# Side-chain changes in a nanobody against RaiA

A leucine on a target helix, cradled by the binder's CDR3, stood out in this site on the ribosome-associated translation inhibitor RaiA from the Parcubacteria group. All structures and outcomes here were computed predictions, and none came from an experiment.

Target sequence: MNINIKATNIELTPQIKDYVNEKISCLDRYFNNIIEARVEIGVDSKHHQKGEIFFCEANIKVPGKILRIRKGAKKLLKAIDKTKDHGKVVLRRHKEKIQGRPSKENQKAEERMEEIENEE

Starting nanobody (VHH): QVQLQESGGGLVQAGGSLRLSCAASGRTSSIYSMGWFRKAPGKEREFVAAINLSDDRTYYADSVKGRFAFSRDNAKNTVYLQMNSLKPEDTAVYYCVATPLSPFNPGSPNWYDYWGQGTQVTVSS

Here is the predicted structure of the unmutated complex.
Amino acid sequence: MNINIKATNIELTPQIKDYVNEKISCLDRYFNNIIEARVEIGVDSKHHQKGEIFFCEANIKVPGKILRIRKGAKKLLKAIDKTKDHGKVVLRRHKEKIQGRPSKENQKAEERMEEIENEE
Amino acid sequence: QVQLQESGGGLVQAGGSLRLSCAASGRTSSIYSMGWFRKAPGKEREFVAAINLSDDRTYYADSVKGRFAFSRDNAKNTVYLQMNSLKPEDTAVYYCVATPLSPFNPGSPNWYDYWGQGTQVTVSS
Repeated sequence: MNINIKATNIELTPQIKDYVNEKISCLDRYFNNIIEARVEIGVDSKHHQKGEIFFCEANIKVPGKILRIRKGAKKLLKAIDKTKDHGKVVLRRHKEKIQGRPSKENQKAEERMEEIENEE
Repeated sequence: QVQLQESGGGLVQAGGSLRLSCAASGRTSSIYSMGWFRKAPGKEREFVAAINLSDDRTYYADSVKGRFAFSRDNAKNTVYLQMNSLKPEDTAVYYCVATPLSPFNPGSPNWYDYWGQGTQVTVSS
């Protein structure tokens, strides 16, 4: 996927860029067709909660939708980690919604069989 | 992940000197700044010193300025804190810290993502 990074009230060091790219690129594992992720990171002195002055916001573009995630934390890398972790949840839910639609002409009670306990 | 290992702590008489070392390992390419904090019993963590590894600019708390000196080994991911003219008030656990951030706010503990386990410095009178 294409990852674009914006820093707010902090300097965007190469180290921060590399961390964001590494963490956000892991989301490809959970959804095959991520078009781009626009990521904003930094300090939000006006809208933080309980000394959580660092934030990370990801706008993840998939076909037909943009999935927005915003997390605050007391530390920068934690905010990025929390955003990646929630991105996994949001992408997994979106994938399940797409797979649950009757996109095939099989409108009968055709079930996707759960794999046996050896599905691993 | 980054691991920070402190060494060089111990017991010293007032007026003496110690040199602390901190070696970084693991994903050290994620480090932009390093520094030291200390915690004495009954006190909050206190900023001691920081270094910007891109230009070697150093920052010191007023309480240690002129007595403590930061340096590093450019060939290794190791920084040093030379502590001279030690006082009983310098007694604390000293923590090495690191961050991908520039040291714009070096005095805030939350500015640093990585923390060592600490090394005890005890200054007897």

Numbering ran sequentially along each chain, with no antibody scheme. The leucine was target L77, met by binder P100, D113 and Y114, while CDR1 faced target T13, Q15 and E22. Each variant was built on and compared with the best design so far, called the reference.

## Y to L at position 32

Judged against the reference, the variant with Y to L at position 32 had a far looser predicted hold on the target. Binder Y32, in CDR1, had rested against target T13 and Q15. Leucine gave no reliable pose, so its contacts were unknown, but it may have been a poor substitute for the broad ring.

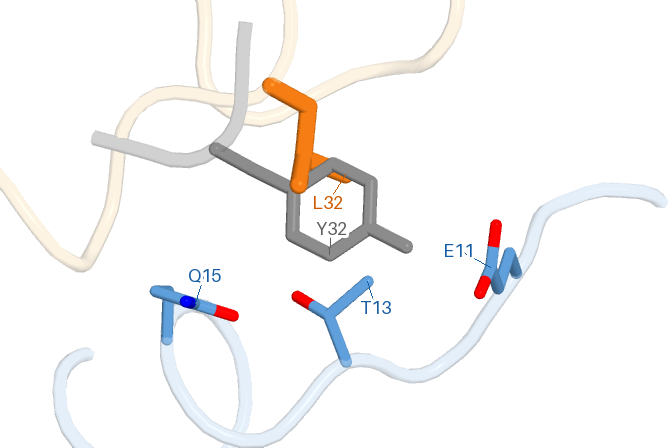
Y to L at position 32, with the old side chain gray, the new one orange and target E11, T13 and Q15 blue. Each close-up shows one of several predicted models, with close polar atoms joined by dashes; the text follows the consensus of the predictions, so the two can differ.

## Y to R at position 32

The model suggested that Y to R at position 32 left affinity much lower than before. The complex could not be placed with confidence. Arginine is long, flexible and charged, and probably could not reproduce the ring's fit against target T13 and Q15.

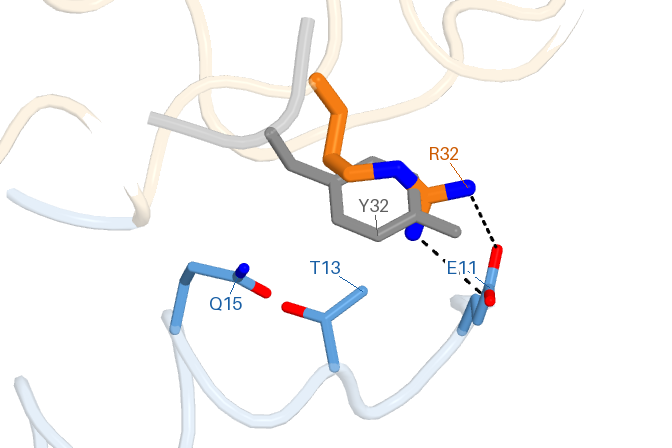
Y to R at position 32, beside target E11, T13 and Q15.

## S to W at position 30

With S to W at position 30 included, the binder was predicted to outbind the reference. Binder S30, in CDR1, had only grazed target Q15, whereas tryptophan lay against Y19 and E22 on the target helix. Covering more of that helix may have helped, though this comparison alone could not establish the cause. W30 was carried forward.

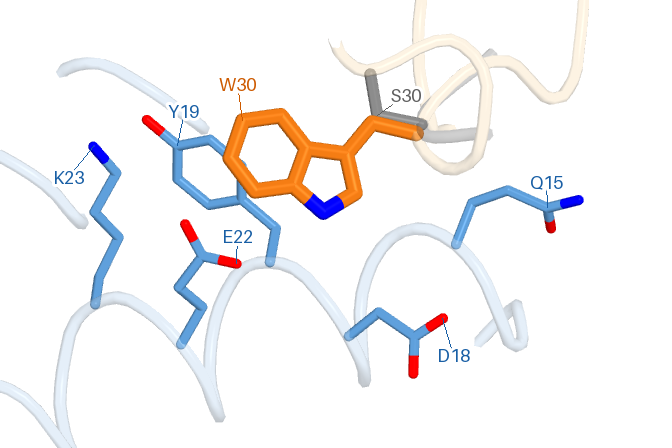
S to W at position 30, beside target Q15, D18, Y19 and E22.

## Y to F at position 112

The binder was altered by Y to F at position 112, and its modelled grip loosened. Binder Y112, in CDR3, had made a backbone hydrogen bond to target K75, which phenylalanine scarcely reached. The change removed only a hydroxyl, so any effect on that bond was presumably indirect, through the seating of the loop.

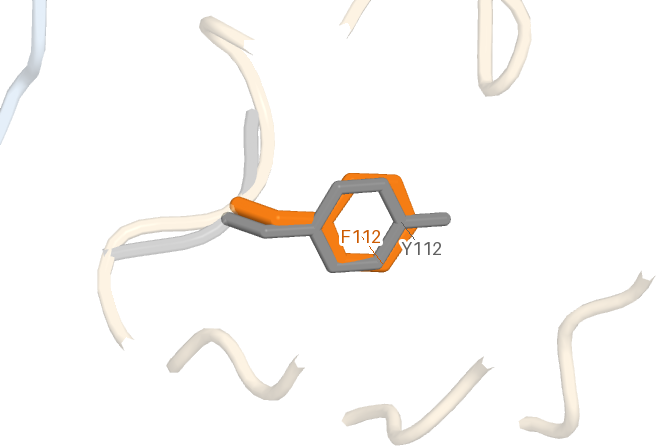
Y to F at position 112, with no target residue close enough to be drawn.

## D to Y at position 113

Following D to Y at position 113, the complex showed severely impaired binding in the prediction. Binder D113 had touched target L77 and hydrogen-bonded to its backbone. Tyrosine lay against target K75 and L77 and bonded to the backbone of L76 and L77.

Elsewhere, binder S29 gained a backbone hydrogen bond to target Q15, and binder W30 reached target Q15 and L77. However, target E22 lost its salt bridge with binder R27 and its contact with W30, and binder P100 left target L77. The bulky ring seemed to have shifted the interface at a net cost.

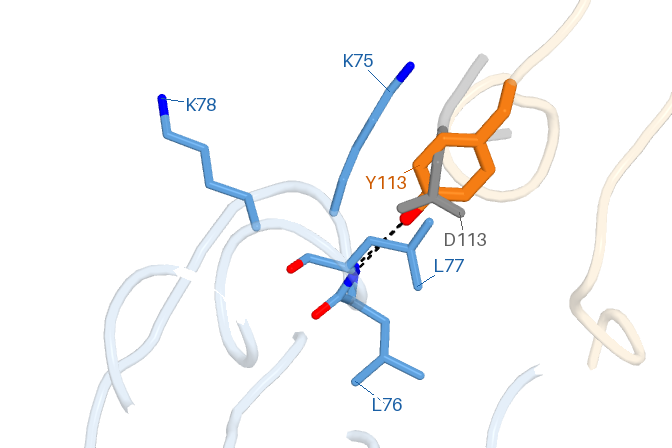
D to Y at position 113, beside target K75, L76, L77 and K78.

## W to G at position 30

Given W to G at position 30, the model expected essentially unaltered binding. Glycine gave up the contacts with target Y19 and E22 and merely brushed Q15, much as serine had. The contacts therefore did not explain why tryptophan beat serine yet only matched glycine. W30 stayed.

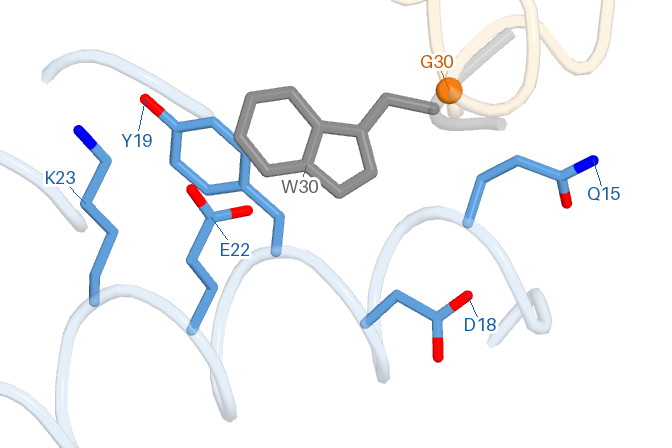
W to G at position 30, beside target Q15, D18, Y19 and E22.

## P to L at position 100

Compared with the reference, the variant with P to L at position 100 had a much weaker computed hold. Binder P100, in CDR3, had sat against target Q15, I16 and L77, with a backbone hydrogen bond to T13. Leucine kept all of these and added target Y19, so lost contacts were not the explanation. Proline restricts the backbone and may have held the loop in a suitable shape.

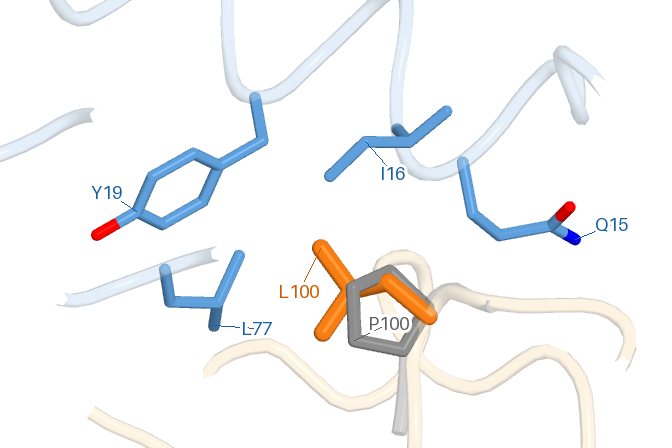
P to L at position 100, among target Q15, I16, Y19 and L77.

## W to F at position 30

The model indicated that W to F at position 30 left affinity about where it was. The smaller ring met target D18 and Y19 instead of Y19 and E22, an apparently even trade along the helix. The reference kept W30.

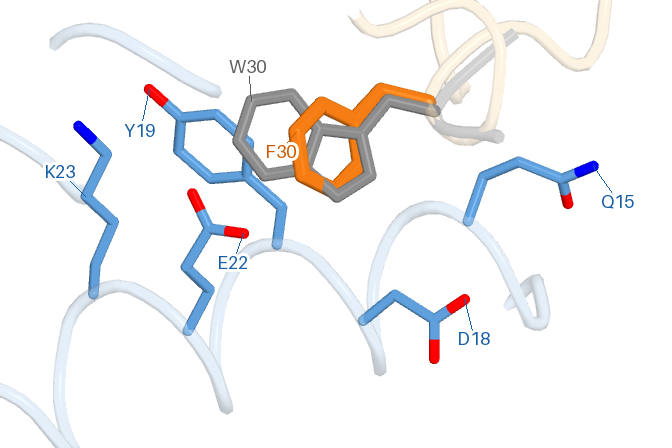
W to F at position 30, beside target Q15, D18, Y19 and E22.

## W to L at position 30

With W to L at position 30, the binder was expected to track the reference closely. Leucine retained contact with target Y19 but not E22. Together with glycine and phenylalanine, it suggested a tolerant position with no need for an aromatic ring. W30 again remained.

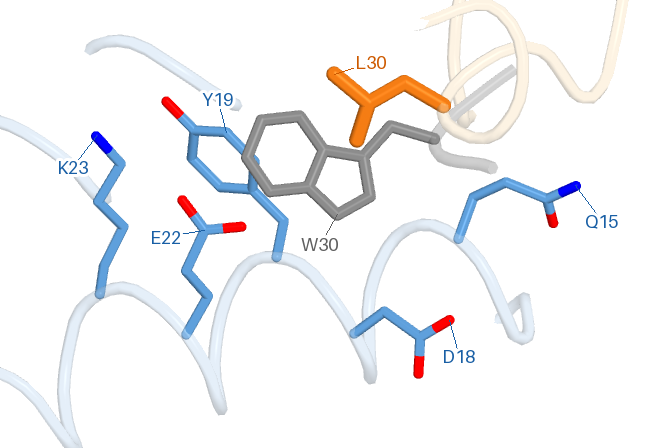
W to L at position 30, beside target Q15, D18, Y19 and E22.

## P to G at position 100

The change P to G at position 100 loosened the binder's predicted grip. The backbone hydrogen bond to target T13 survived, but the packing against Q15, I16 and L77 disappeared. Glycine cost less than leucine had, suggesting that a flexible gap here was easier to accommodate than extra bulk.

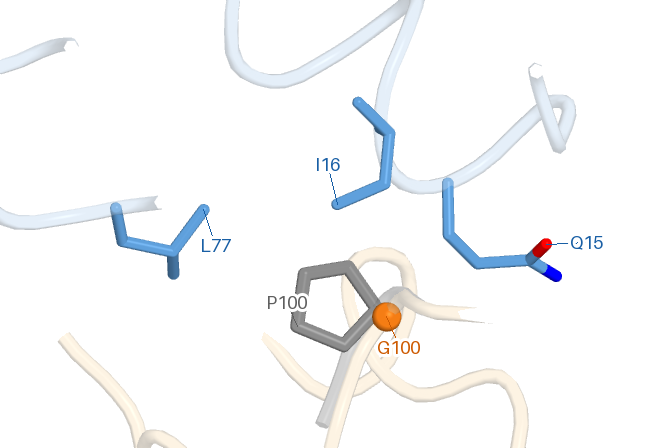
P to G at position 100, among target Q15, I16 and L77.

## D to L at position 113

After D to L at position 113, the complex showed greatly impaired computed binding. No dependable pose emerged. Leucine resembles aspartate in shape, but its side chain cannot hydrogen-bond to the backbone of target L77. Alongside the tyrosine variant, this pointed to a need for both compactness and polarity.

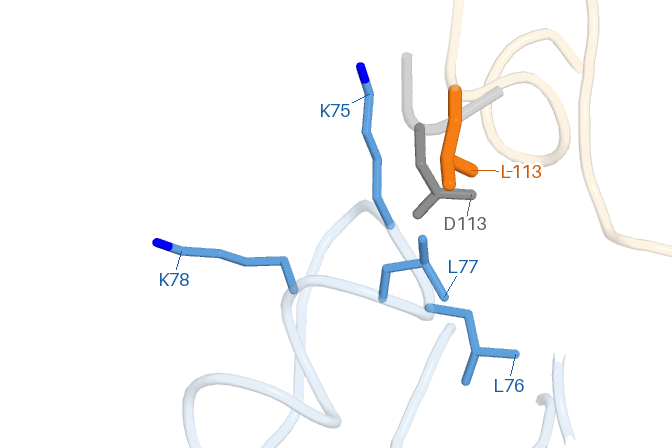
D to L at position 113, beside target K75, L76, L77 and K78.

## Y to W at position 114

Given Y to W at position 114, the model expected much the same binding. Both rings leaned on target L77 from the end of CDR3, and either aromatic face appeared sufficient to cover that nonpolar side chain. Binder Y114 was retained.

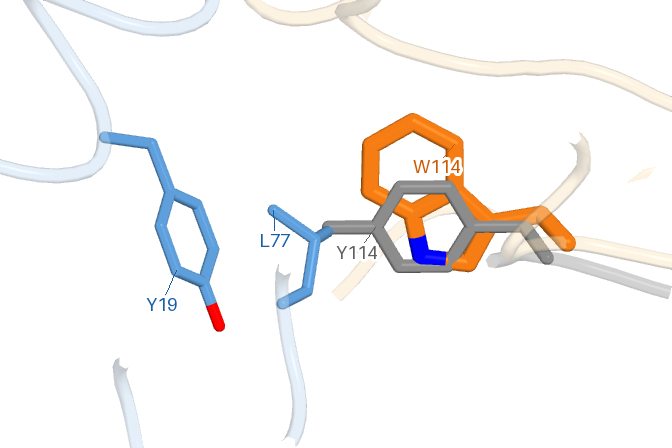
Y to W at position 114, beside target Y19 and L77.

## P to I at position 100

Against the reference, the variant with P to I at position 100 had a far looser modelled hold. Like leucine, isoleucine preserved proline's contacts and added target Y19. Binder F104 also reached target N9 and I10, but binder D113 lost its hydrogen bond to the backbone of target L77. A larger, branched residue in place of proline may have disturbed the rest of CDR3.

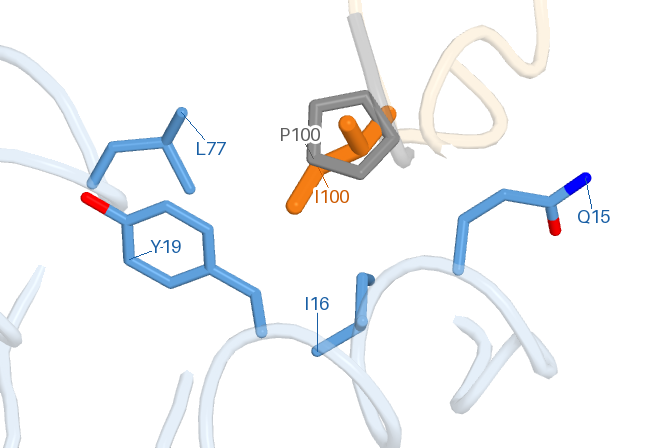
P to I at position 100, among target Q15, I16, Y19 and L77.

## Y to I at position 32

The model suggested that Y to I at position 32 left affinity far lower than before. As with leucine and arginine, there was no trustworthy pose to inspect. The shared result implied that target T13 and Q15 suited tyrosine, although no variant separated the role of its ring from that of its hydroxyl.

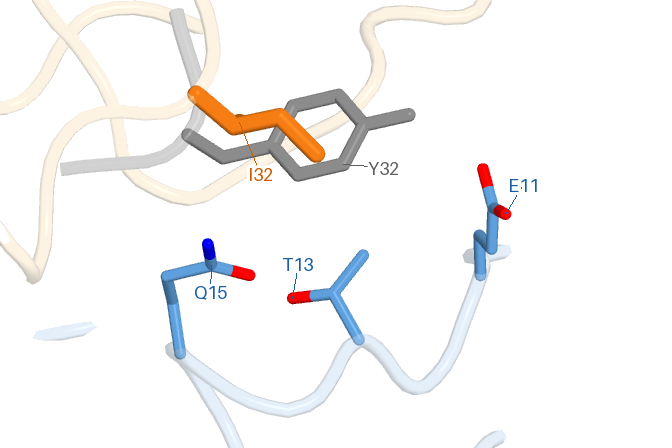
Y to I at position 32, beside target E11, T13 and Q15.

## L to V at position 101

With L to V at position 101 included, the binder was predicted to bind better than the reference. Binder L101, in CDR3, had nestled against target I16, F54 and L76, and valine kept I16 and L76. Binder F104 gained contact with target N9, while binder S102 lost its hydrogen bond to target E11. A shorter, still hydrophobic side chain may have let the loop settle more comfortably, though the contacts alone did not account for the gain. V101 was carried forward with W30.

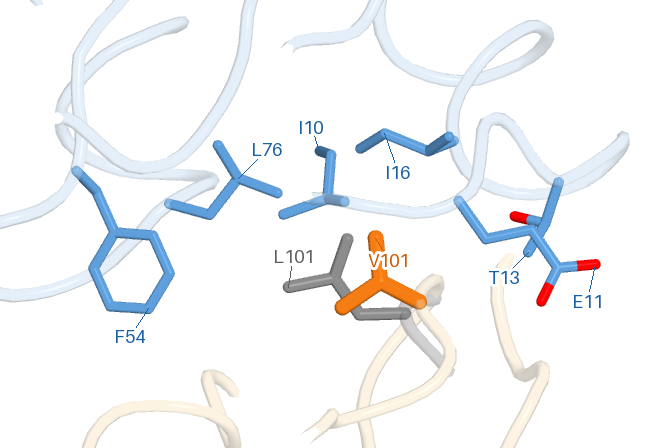
L to V at position 101, among target I10, E11, I16, F54 and L76.

## F to K at position 104

The binder was altered by F to K at position 104, and its computed grip tightened. Binder F104, in CDR3, had rested on N9 in a target loop. Lysine kept that contact and added a hydrogen bond to the N9 backbone, while binder S102 ceased to touch target E11. A flexible chain ending in a hydrogen-bond donor plausibly suited this polar spot better than a nonpolar ring. K104 was kept.

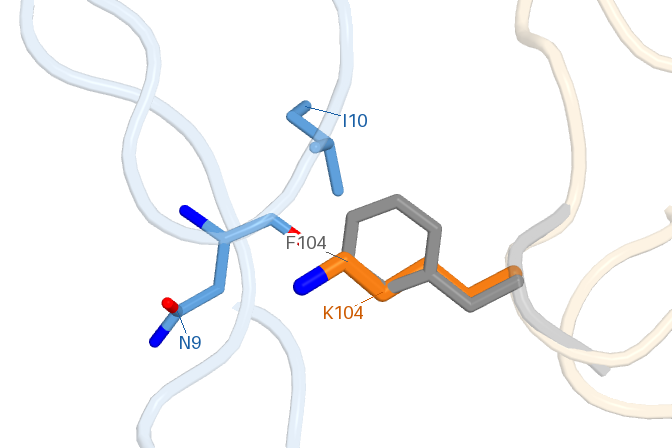
F to K at position 104, beside target N9 and I10.

## W30, V101 and K104 together

The best design combined S to W at position 30, L to V at position 101 and F to K at position 104. It was predicted to bind far better than the starting nanobody, and its interface was modelled with confidence.

Final sequence: QVQLQESGGGLVQAGGSLRLSCAASGRTSWIYSMGWFRKAPGKEREFVAAINLSDDRTYYADSVKGRFAFSRDNAKNTVYLQMNSLKPEDTAVYYCVATPVSPKNPGSPNWYDYWGQGTQVTVSS

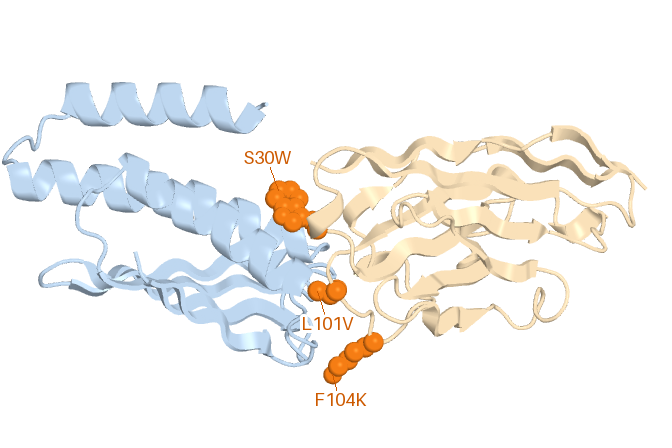
The whole final complex, with the target pale blue, the binder pale orange and the side chains that differ from the start as orange spheres.

The predictions favored a binder anchored by tyrosine at position 32 against target T13 and Q15, proline at 100 against target Q15, I16 and L77, and a compact, polar aspartate at 113 bonding to the backbone of target L76 and L77. They also preferred tyrosine to phenylalanine at 112, a small hydrophobic valine at 101, and lysine at 104 within reach of the target N9 backbone.

Binder position 30 accepted tryptophan, phenylalanine, leucine or glycine, and position 114 took either tyrosine or tryptophan. Binder R27, paired with target E22, and binder W111, against target I10, V43 and F54, belonged to the final interface but were never varied.

The predictions argued most strongly against aliphatic or basic replacements at binder position 32, larger branched residues at 100, and bulky or nonpolar residues at 113, even where such changes added contacts.